# Editing a minibinder against a YbaB/EbfC family protein

A single histidine is the only aromatic residue in this binding site. It sits near the start of a helix, beside a strand and loop rich in aliphatic side chains, on a YbaB/EbfC DNA-binding family protein from Allokutzneria. Every structure and binding effect described here is computed, and none is measured.

Target sequence: MFEARIVEFEQLKRDIDEKLEQVQFMTAALASERFQAWSQKRNVQAVVNGNGELLDIIVAKGALRSAHPHLLGPEVVEAVSAARGLAGAENRRRLRNIVPTMVPDDEER

Starting binder, 94 residues: MSERGERALDEFTAGLERVLGELFNGSPADRERAARALREFERQFRRERYREARRSFDRLEEVVVRTAPSEQEARVYLRFARLQLDELIEAARD

Co-folded model of the target and the binder:
Amino acid sequence: MFEARIVEFEQLKRDIDEKLEQVQFMTAALASERFQAWSQKRNVQAVVNGNGELLDIIVAKGALRSAHPHLLGPEVVEAVSAARGLAGAENRRRLRNIVPTMVPDDEER
Amino acid sequence: MSERGERALDEFTAGLERVLGELFNGSPADRERAARALREFERQFRRERYREARRSFDRLEEVVVRTAPSEQEARVYLRFARLQLDELIEAARD
Repeated sequence: MFEARIVEFEQLKRDIDEKLEQVQFMTAALASERFQAWSQKRNVQAVVNGNGELLDIIVAKGALRSAHPHLLGPEVVEAVSAARGLAGAENRRRLRNIVPTMVPDDEER
Repeated sequence: MSERGERALDEFTAGLERVLGELFNGSPADRERAARALREFERQFRRERYREARRSFDRLEEVVVRTAPSEQEARVYLRFARLQLDELIEAARD
């Protein structure tokens, strides 16, 4: 009776440890993946990894000459935000598959 | 400096401030340090001291890299910002 409750507790701890390992593996895998988005005007592309870290900013050929170079800042913000949105959506999707009750609702931004 | 040059400088610095504020989640103190360095750059640029303006921009870079959440991300953005600065200075000289 008392030993059966100890065994149940040990099973729960093992289950929790397995899910933590899966999350750690997911995080490492996402770090090597790439998510990319262009600004609406397509002058700027941002590249982030699956954890949202900025890896590159790519300017379309000729954009510095044809667009006013001093006006590309807002396009960088737009492109990075969009790329991070894609990475975040994939991050949440994978996390939901591991720990469904722990993933926040997408209502918050 | 011309009105067109003044507008281009103001728009460049406003864009840079937006990127720093939105993309780098720094403390208020860190944002203020970057803002002060940026104002120093503007002052030198308005005086048409482009060599000194570049040195002031280098100091801004050091502040941003030191205070950014990620040195890598800061360097990615700053490489892009230098391309913009080079174009801005070339336009102002010619």

The binder initially uses two helices. Helix 1 lies along the target helix, from His70 to Val80. Helix 4 covers target residues Leu54 to Val59 and reaches the same target helix, with salt bridges to the target's Asp56 and Arg84. All edits are to the binder, and each trial is compared with the current lead, the best design up to that point.

## Trial 1

Asp94 to Glu is predicted to be neutral. This last residue of the binder makes no steady target contact in either form, so the extra methylene has nothing obvious to act on. The starting design remains the current lead.

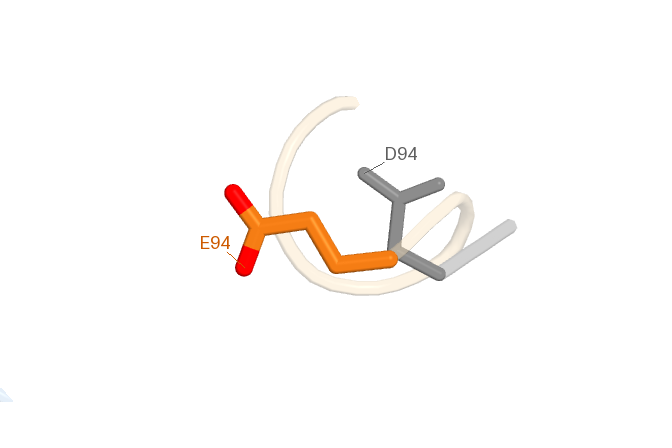
Asp94 to Glu, with the old side chain gray and the new one orange; target residues, blue in these close-ups, are too distant to be drawn here. Dashes in these pictures mark polar contacts in a single prediction; the description keeps to bonds found in a majority of the models.

## Trial 2

Ala8 to Phe, Arg18 to Ala and Glu73 to Gln are together strongly disfavored by the calculation, which finds no reliable binding pose. Originally, Ala8 touches target His70, Arg18 lies against target Val77, and Glu73 pairs with target Arg84. Glutamine cannot keep that salt bridge and phenylalanine may crowd the histidine, but neither effect is isolated. The edits are dropped.

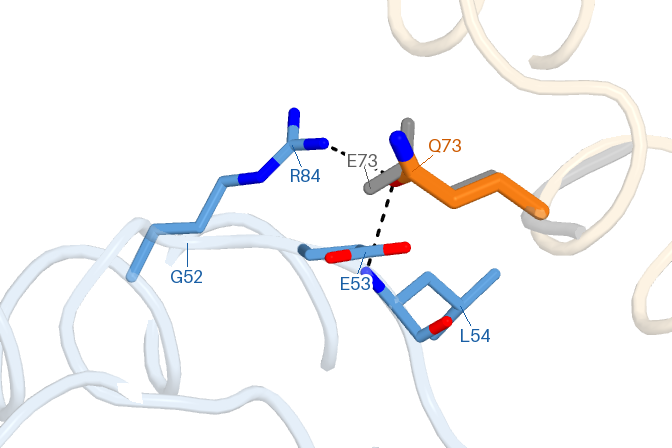
Glu73 to Gln beside target Gly52, Glu53, Leu54 and Arg84.

## Trial 3

With Glu11 to Ala, Phe12 to Leu and Phe80 to Met, predicted affinity falls sharply and the binder's placement becomes uncertain. In the current lead, Glu11 hydrogen-bonds to target His70, Phe12 rests against it, and Phe80 covers target Ile57, Val59, Leu72 and Val76. Disturbing both helices at once may be too much, and the set is discarded.

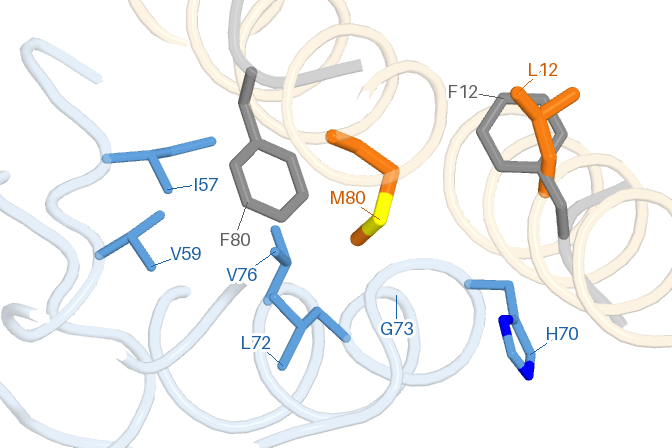
Phe80 to Met and Phe12 to Leu, overlaid on the earlier pose, near target Ile57, Val59, His70, Leu72 and Val76.

## Trial 4

Ala8 to Val, Tyr77 to Arg and Phe80 to His are expected to reduce affinity greatly, with no trustworthy complex emerging. Ala8 borders target His70, while both aromatic residues cover target Ile57 and Val76. A charged arginine and a polar histidine probably suit that greasy surface poorly. None of the three is kept.

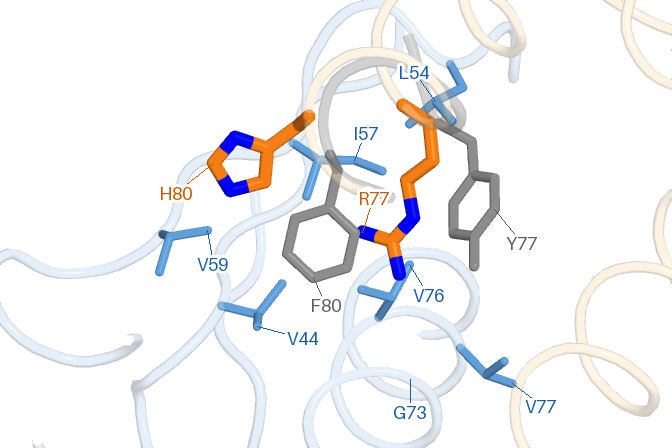
Phe80 to His and Tyr77 to Arg, overlaid on the earlier pose, near target Leu54, Ile57, Val59 and Val76.

## Trial 5

With Arg18 to Thr, Ala35 to Gly and Asp94 to Glu, predicted affinity rises substantially. Thr18 meets target Pro74, where arginine lay against target Val77. Binder Gln84 gains target Leu72, and binder Glu11 picks up target Pro69 while losing its hydrogen bond to His70.

Positions 35 and 94 make no steady target contact, and Glu94 alone is neutral in trial 1. A compact threonine may let helix 1 settle more comfortably, although an indirect effect of Gly35 in helix 2 cannot be excluded. This variant becomes the current lead.

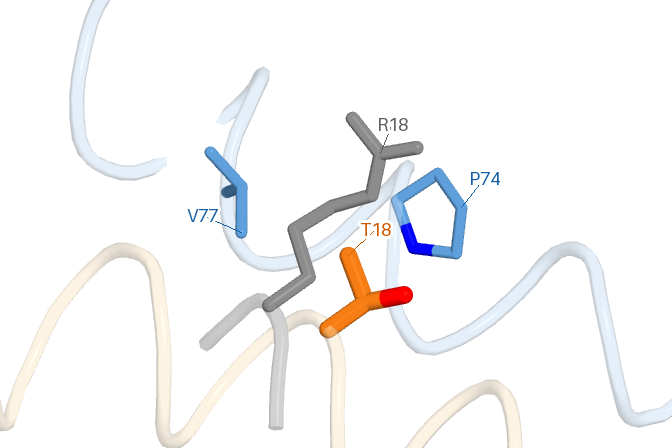
Arg18 to Thr beside target Pro74 and Val77.

## Trial 6

The combination of Glu11 to Gly, Gly15 to Leu and Phe80 to Met is superior by the score. The pose shifts. Leu15 packs against target Leu72, where glycine only grazed the target helix, and Gly11 makes little contact. Met80 keeps only Ile57 of phenylalanine's target partners, and binder Tyr77 loses its packing.

In exchange, binder Phe12 reaches target Leu64, Thr18 meets target Gly73, and Gln84 meets target Val59. Trading bulk at position 11 for hydrophobic bulk at 15 plausibly reseats helix 1. All three edits are carried forward, including the methionine that also appears in trial 3.

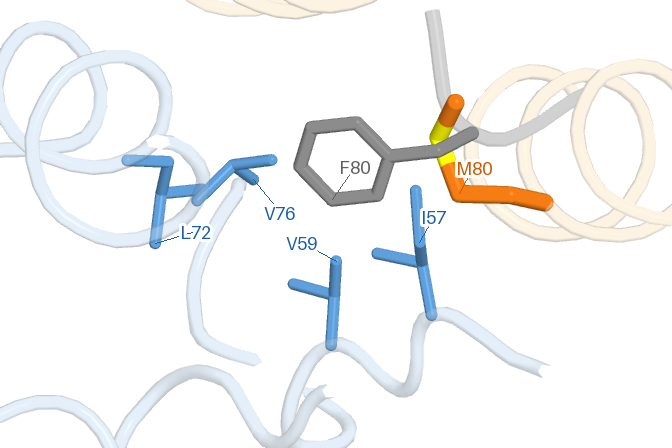
Phe80 to Met among target Ile57, Val59, Leu72 and Val76.

## Trial 7

Ala8 to Ser, Phe12 to Ile and Thr18 to Phe are predicted to be severely deleterious, and the docking is no longer dependable. Ala8 only brushes the target in the current lead, but Phe12 covers target Leu64 and Thr18 faces target Gly73. Helices approach closely at glycines, so a ring at 18 may not fit, and isoleucine may fall short of the leucine. The current lead stands.

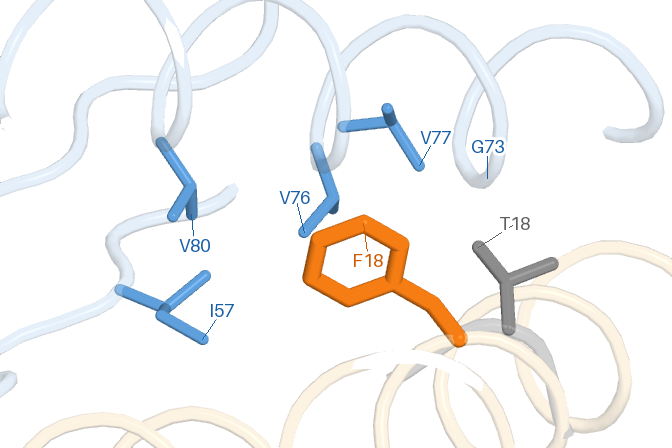
Thr18 to Phe, overlaid on the earlier pose, near target Gly73, Val76, Val77 and Val80.

## Trial 8

The calculation heavily disfavors Val19 to Asp, Glu22 to Asp and Val76 to Leu, and cannot place the variant with confidence. Before the edits, Val19 touches target Val76, Glu22 pairs with target Arg84, and the binder's own Val76 sits on target Leu55, Asp56 and Ile57. A buried charge, a shortened salt-bridge partner and crowding at the strand are all plausible costs. The edits are set aside.

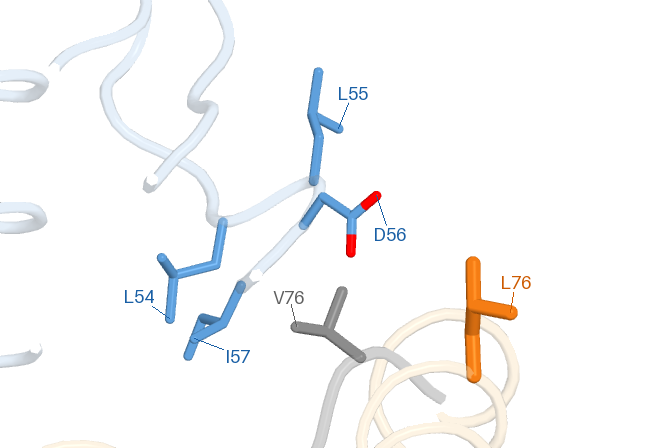
Binder Val76 to Leu, overlaid on the earlier pose, beside target Leu54, Leu55, Asp56 and Ile57.

## Trial 9

Glu61 to Thr, Gln72 to Ser and Met80 to Phe leave predicted affinity about the same. Position 61 has no steady target contact, and Ser72 gives up glutamine's contact with target Leu55. Phe80 adds target Val59 and Val76 to Ile57, but both binder valines, 19 and 76, lose some packing. Position 80 appears to accept either hydrophobic residue. The current lead keeps methionine.

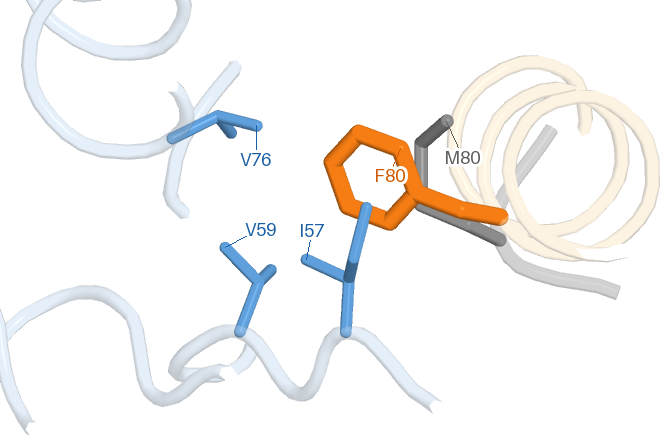
Met80 to Phe against target Ile57, Val59 and Val76.

## Trial 10

Gly11 to Arg, Arg79 to His and Glu87 to Trp make the design far inferior by the score, with no convincing pose. The edits remove two salt bridges, from Arg79 to target Asp56 and from Glu87 to target Arg65. They also put a long side chain where glycine skims target Leu64, Pro69 and His70. Any of these could matter, and none is retained.

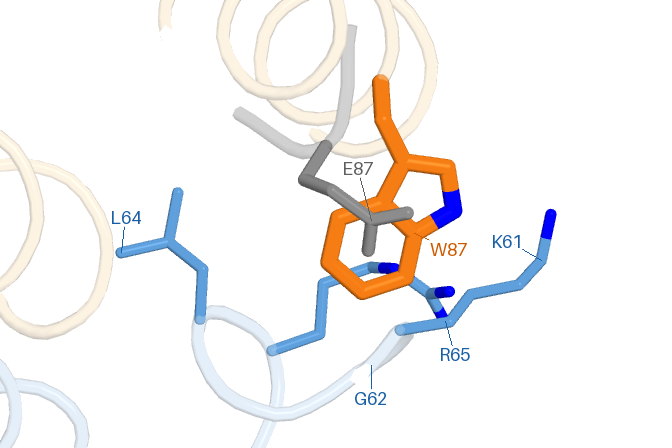
Glu87 to Trp, overlaid on the earlier pose, near target Lys61, Gly62, Leu64 and Arg65.

## Trial 11

For Arg4 to Lys, Val19 to Asn and Glu90 to Lys, predicted affinity falls steeply and the binding mode is unresolved. Arg4 and Glu90 only graze target Arg65, whereas Val19 packs against target Val76. As in trial 8, a polar residue at 19 is a suspect, though Lys90 might also repel the arginine. The current lead is unchanged.

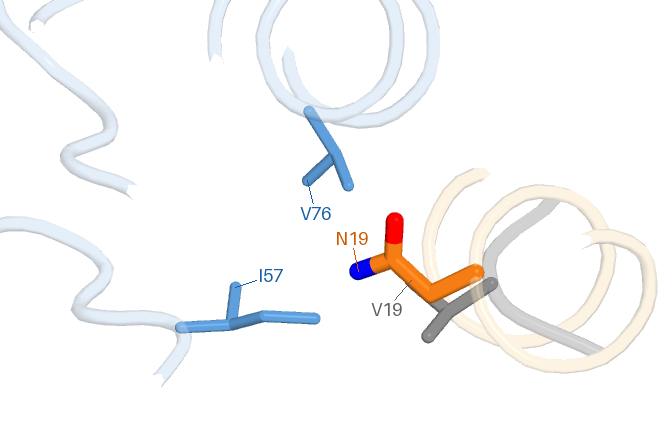
Val19 to Asn, overlaid on the earlier pose, near target Ile57 and Val76.

## Trial 12

Arg79 to Ala is expected to reduce affinity drastically, leaving no credible pose. Arginine forms a salt bridge with target Asp56, which alanine cannot replace. Since this is the only edit, the loss belongs to position 79. The charge pair probably holds helix 4 in register along the strand, and its loss could also explain trial 10. Arg79 stays.

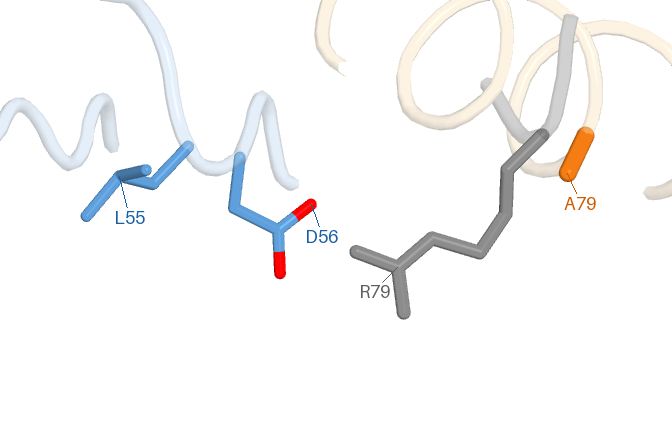
Arg79 to Ala, overlaid on the earlier pose, beside target Leu55 and Asp56.

## Trial 13

Ala8 to Met, Leu15 to Phe and Val76 to Phe are strongly disfavored by the calculation. Met8 gains target Leu64 and Arg65, and Phe15 spreads from target Leu72 onto Gly73 and Val76. However, binder Phe76 touches target Leu54 and Leu55 while losing Asp56 and Ile57. The larger side chains may prop the binder away from the strand, outweighing the added packing. The set is dropped.

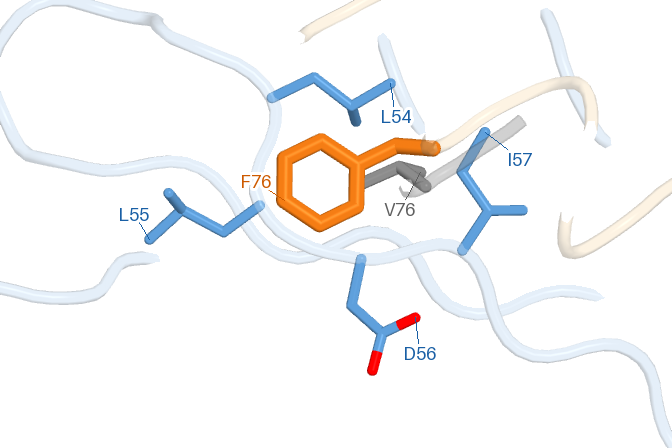
Binder Val76 to Phe beside target Leu54, Leu55, Asp56 and Ile57.

## Trial 14

Together, Phe12 to Ala, Glu73 to Trp and Leu88 to Trp are predicted to be highly deleterious, and no pose is well supported. Phe12 had covered target Leu64, which Leu88 only brushed. Glu73 had supplied a salt bridge to target Arg84 and a hydrogen bond to the backbone of target Leu54. Losing anchors at both ends of the site is a likely explanation. The current lead holds.

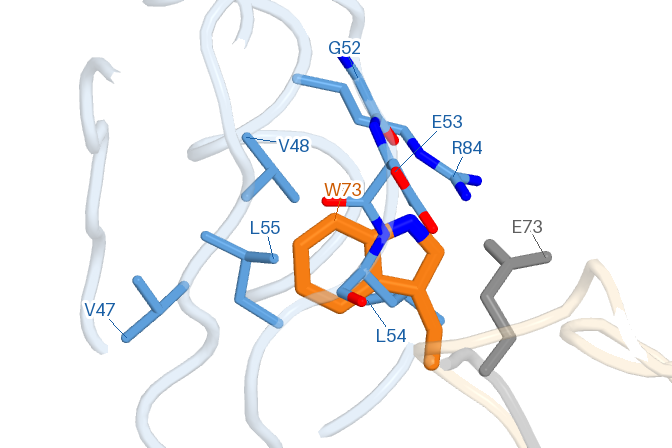
Glu73 to Trp, overlaid on the earlier pose, near target Glu53, Leu54, Leu55 and Arg84.

## Trial 15

Val19 to Leu is expected to enhance affinity. Leucine actually touches target Val76 less than valine does, so direct contact does not explain the gain. Elsewhere, binder Tyr77 packs against target Leu54 and Ile57, and binder Gln72 hydrogen-bonds to the backbone of target Leu54, while Leu15 loses target Leu72. Leucine favors helices more than valine does and may subtly adjust how the bundle sits. It joins the current lead.

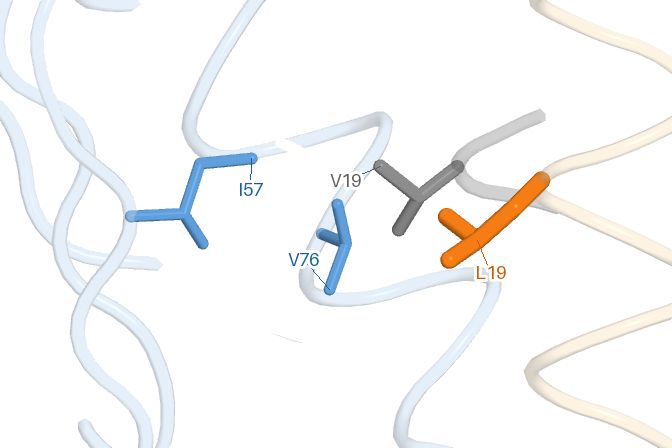
Val19 to Leu near target Ile57 and Val76.

## Trial 16

Gln72 to Asp makes no appreciable difference to the score. Aspartate loses the hydrogen bond to the backbone of target Leu54 and finds no steady replacement. That bond therefore seems to contribute little, in keeping with the serine tolerated in trial 9. Gln72 is retained.

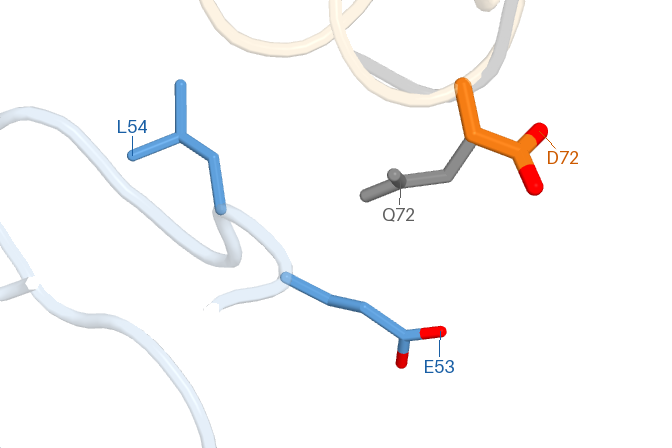
Gln72 to Asp beside target Glu53 and Leu54.

## Trial 17

With Phe12 to Met, Tyr77 to Phe and Glu94 to Asn, predicted affinity falls. Met12 still reaches target Leu64, and position 94 still has no steady contact. Phe77, however, loses tyrosine's packing on target Leu54, Ile57 and Val76, although binder Leu15 and Leu19 regain contacts. The hydroxyl may help position the ring, but Met12 could share the cost. The edits are not kept.

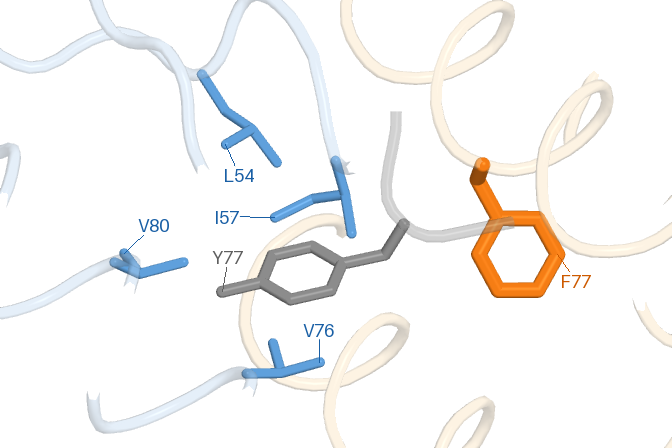
Tyr77 to Phe near target Leu54, Ile57, Val76 and Val80.

## Trial 18

Arg4 to Asp, Glu73 to Asp and Glu87 to Arg are predicted to be neutral overall. Asp4 loses a marginal contact with target Arg65. Asp73 preserves both the packing on target Leu54 and the salt bridge to target Arg84, suggesting that charge matters more than length here. Arg87, replacing a barely engaged glutamate, touches target Lys61 and hydrogen-bonds to the backbone of target Val59 without net benefit. The current lead stays.

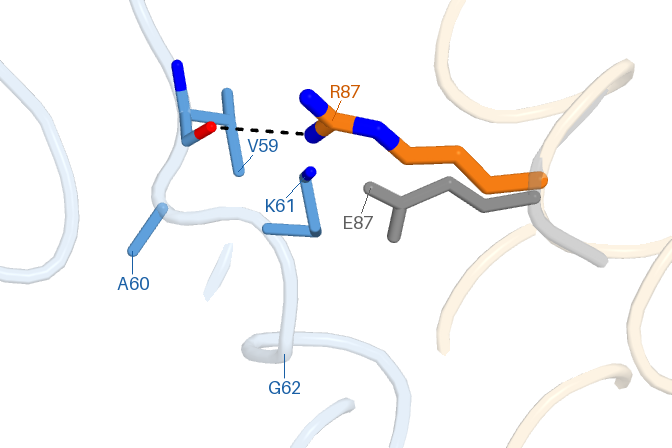
Glu87 to Arg beside target Val59, Ala60, Lys61 and Gly62.

## The best design

The best design comes from trial 15. It carries Glu11 to Gly, Gly15 to Leu, Arg18 to Thr, Val19 to Leu, Ala35 to Gly, Phe80 to Met and Asp94 to Glu. It is far superior to the start by the score, and its interface is predicted with confidence.

Final sequence: MSERGERALDGFTALLETLLGELFNGSPADRERAGRALREFERQFRRERYREARRSFDRLEEVVVRTAPSEQEARVYLRMARLQLDELIEAARE

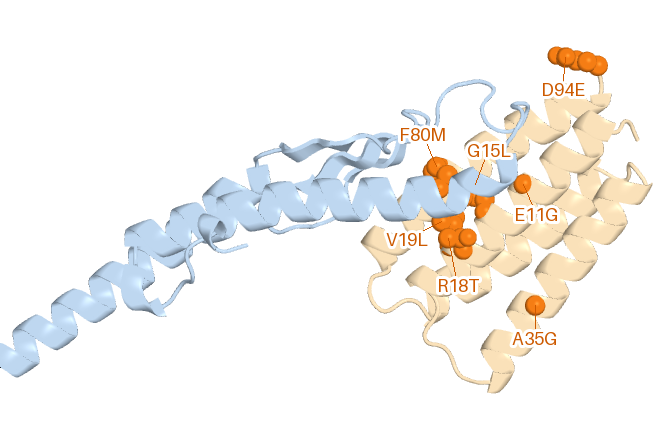
The final complex, with the target pale blue, the binder pale orange and side chains that differ from the start as orange spheres.

## What this target wants from a binder

The predictions favor a hydrophobic face on helix 4, with a charge pair on either side. Binder Arg79, opposite target Asp56, has the clearest support. Position 73 appears to need an acid, Glu or Asp, facing target Arg84. Between them, the favored residues are a compact Val76 against the strand, Tyr77 over target Leu54 and Ile57, and Met or Phe at 80 over target Ile57, Val59 and Val76.

On helix 1, the calculation favors Phe12 against target Leu64, a small Thr18 opposite target Gly73, Leu19, and Gly11 together with Leu15. Binder positions 72 and 94 appear permissive.

The predictions argue against removing either salt bridge on helix 4, placing polar residues at 19 or 80, and adding bulk at 18 or 76. Apart from the loss of Arg79, these warnings come from combined edits and are less certain. Extra contacts alone do not reliably raise predicted affinity.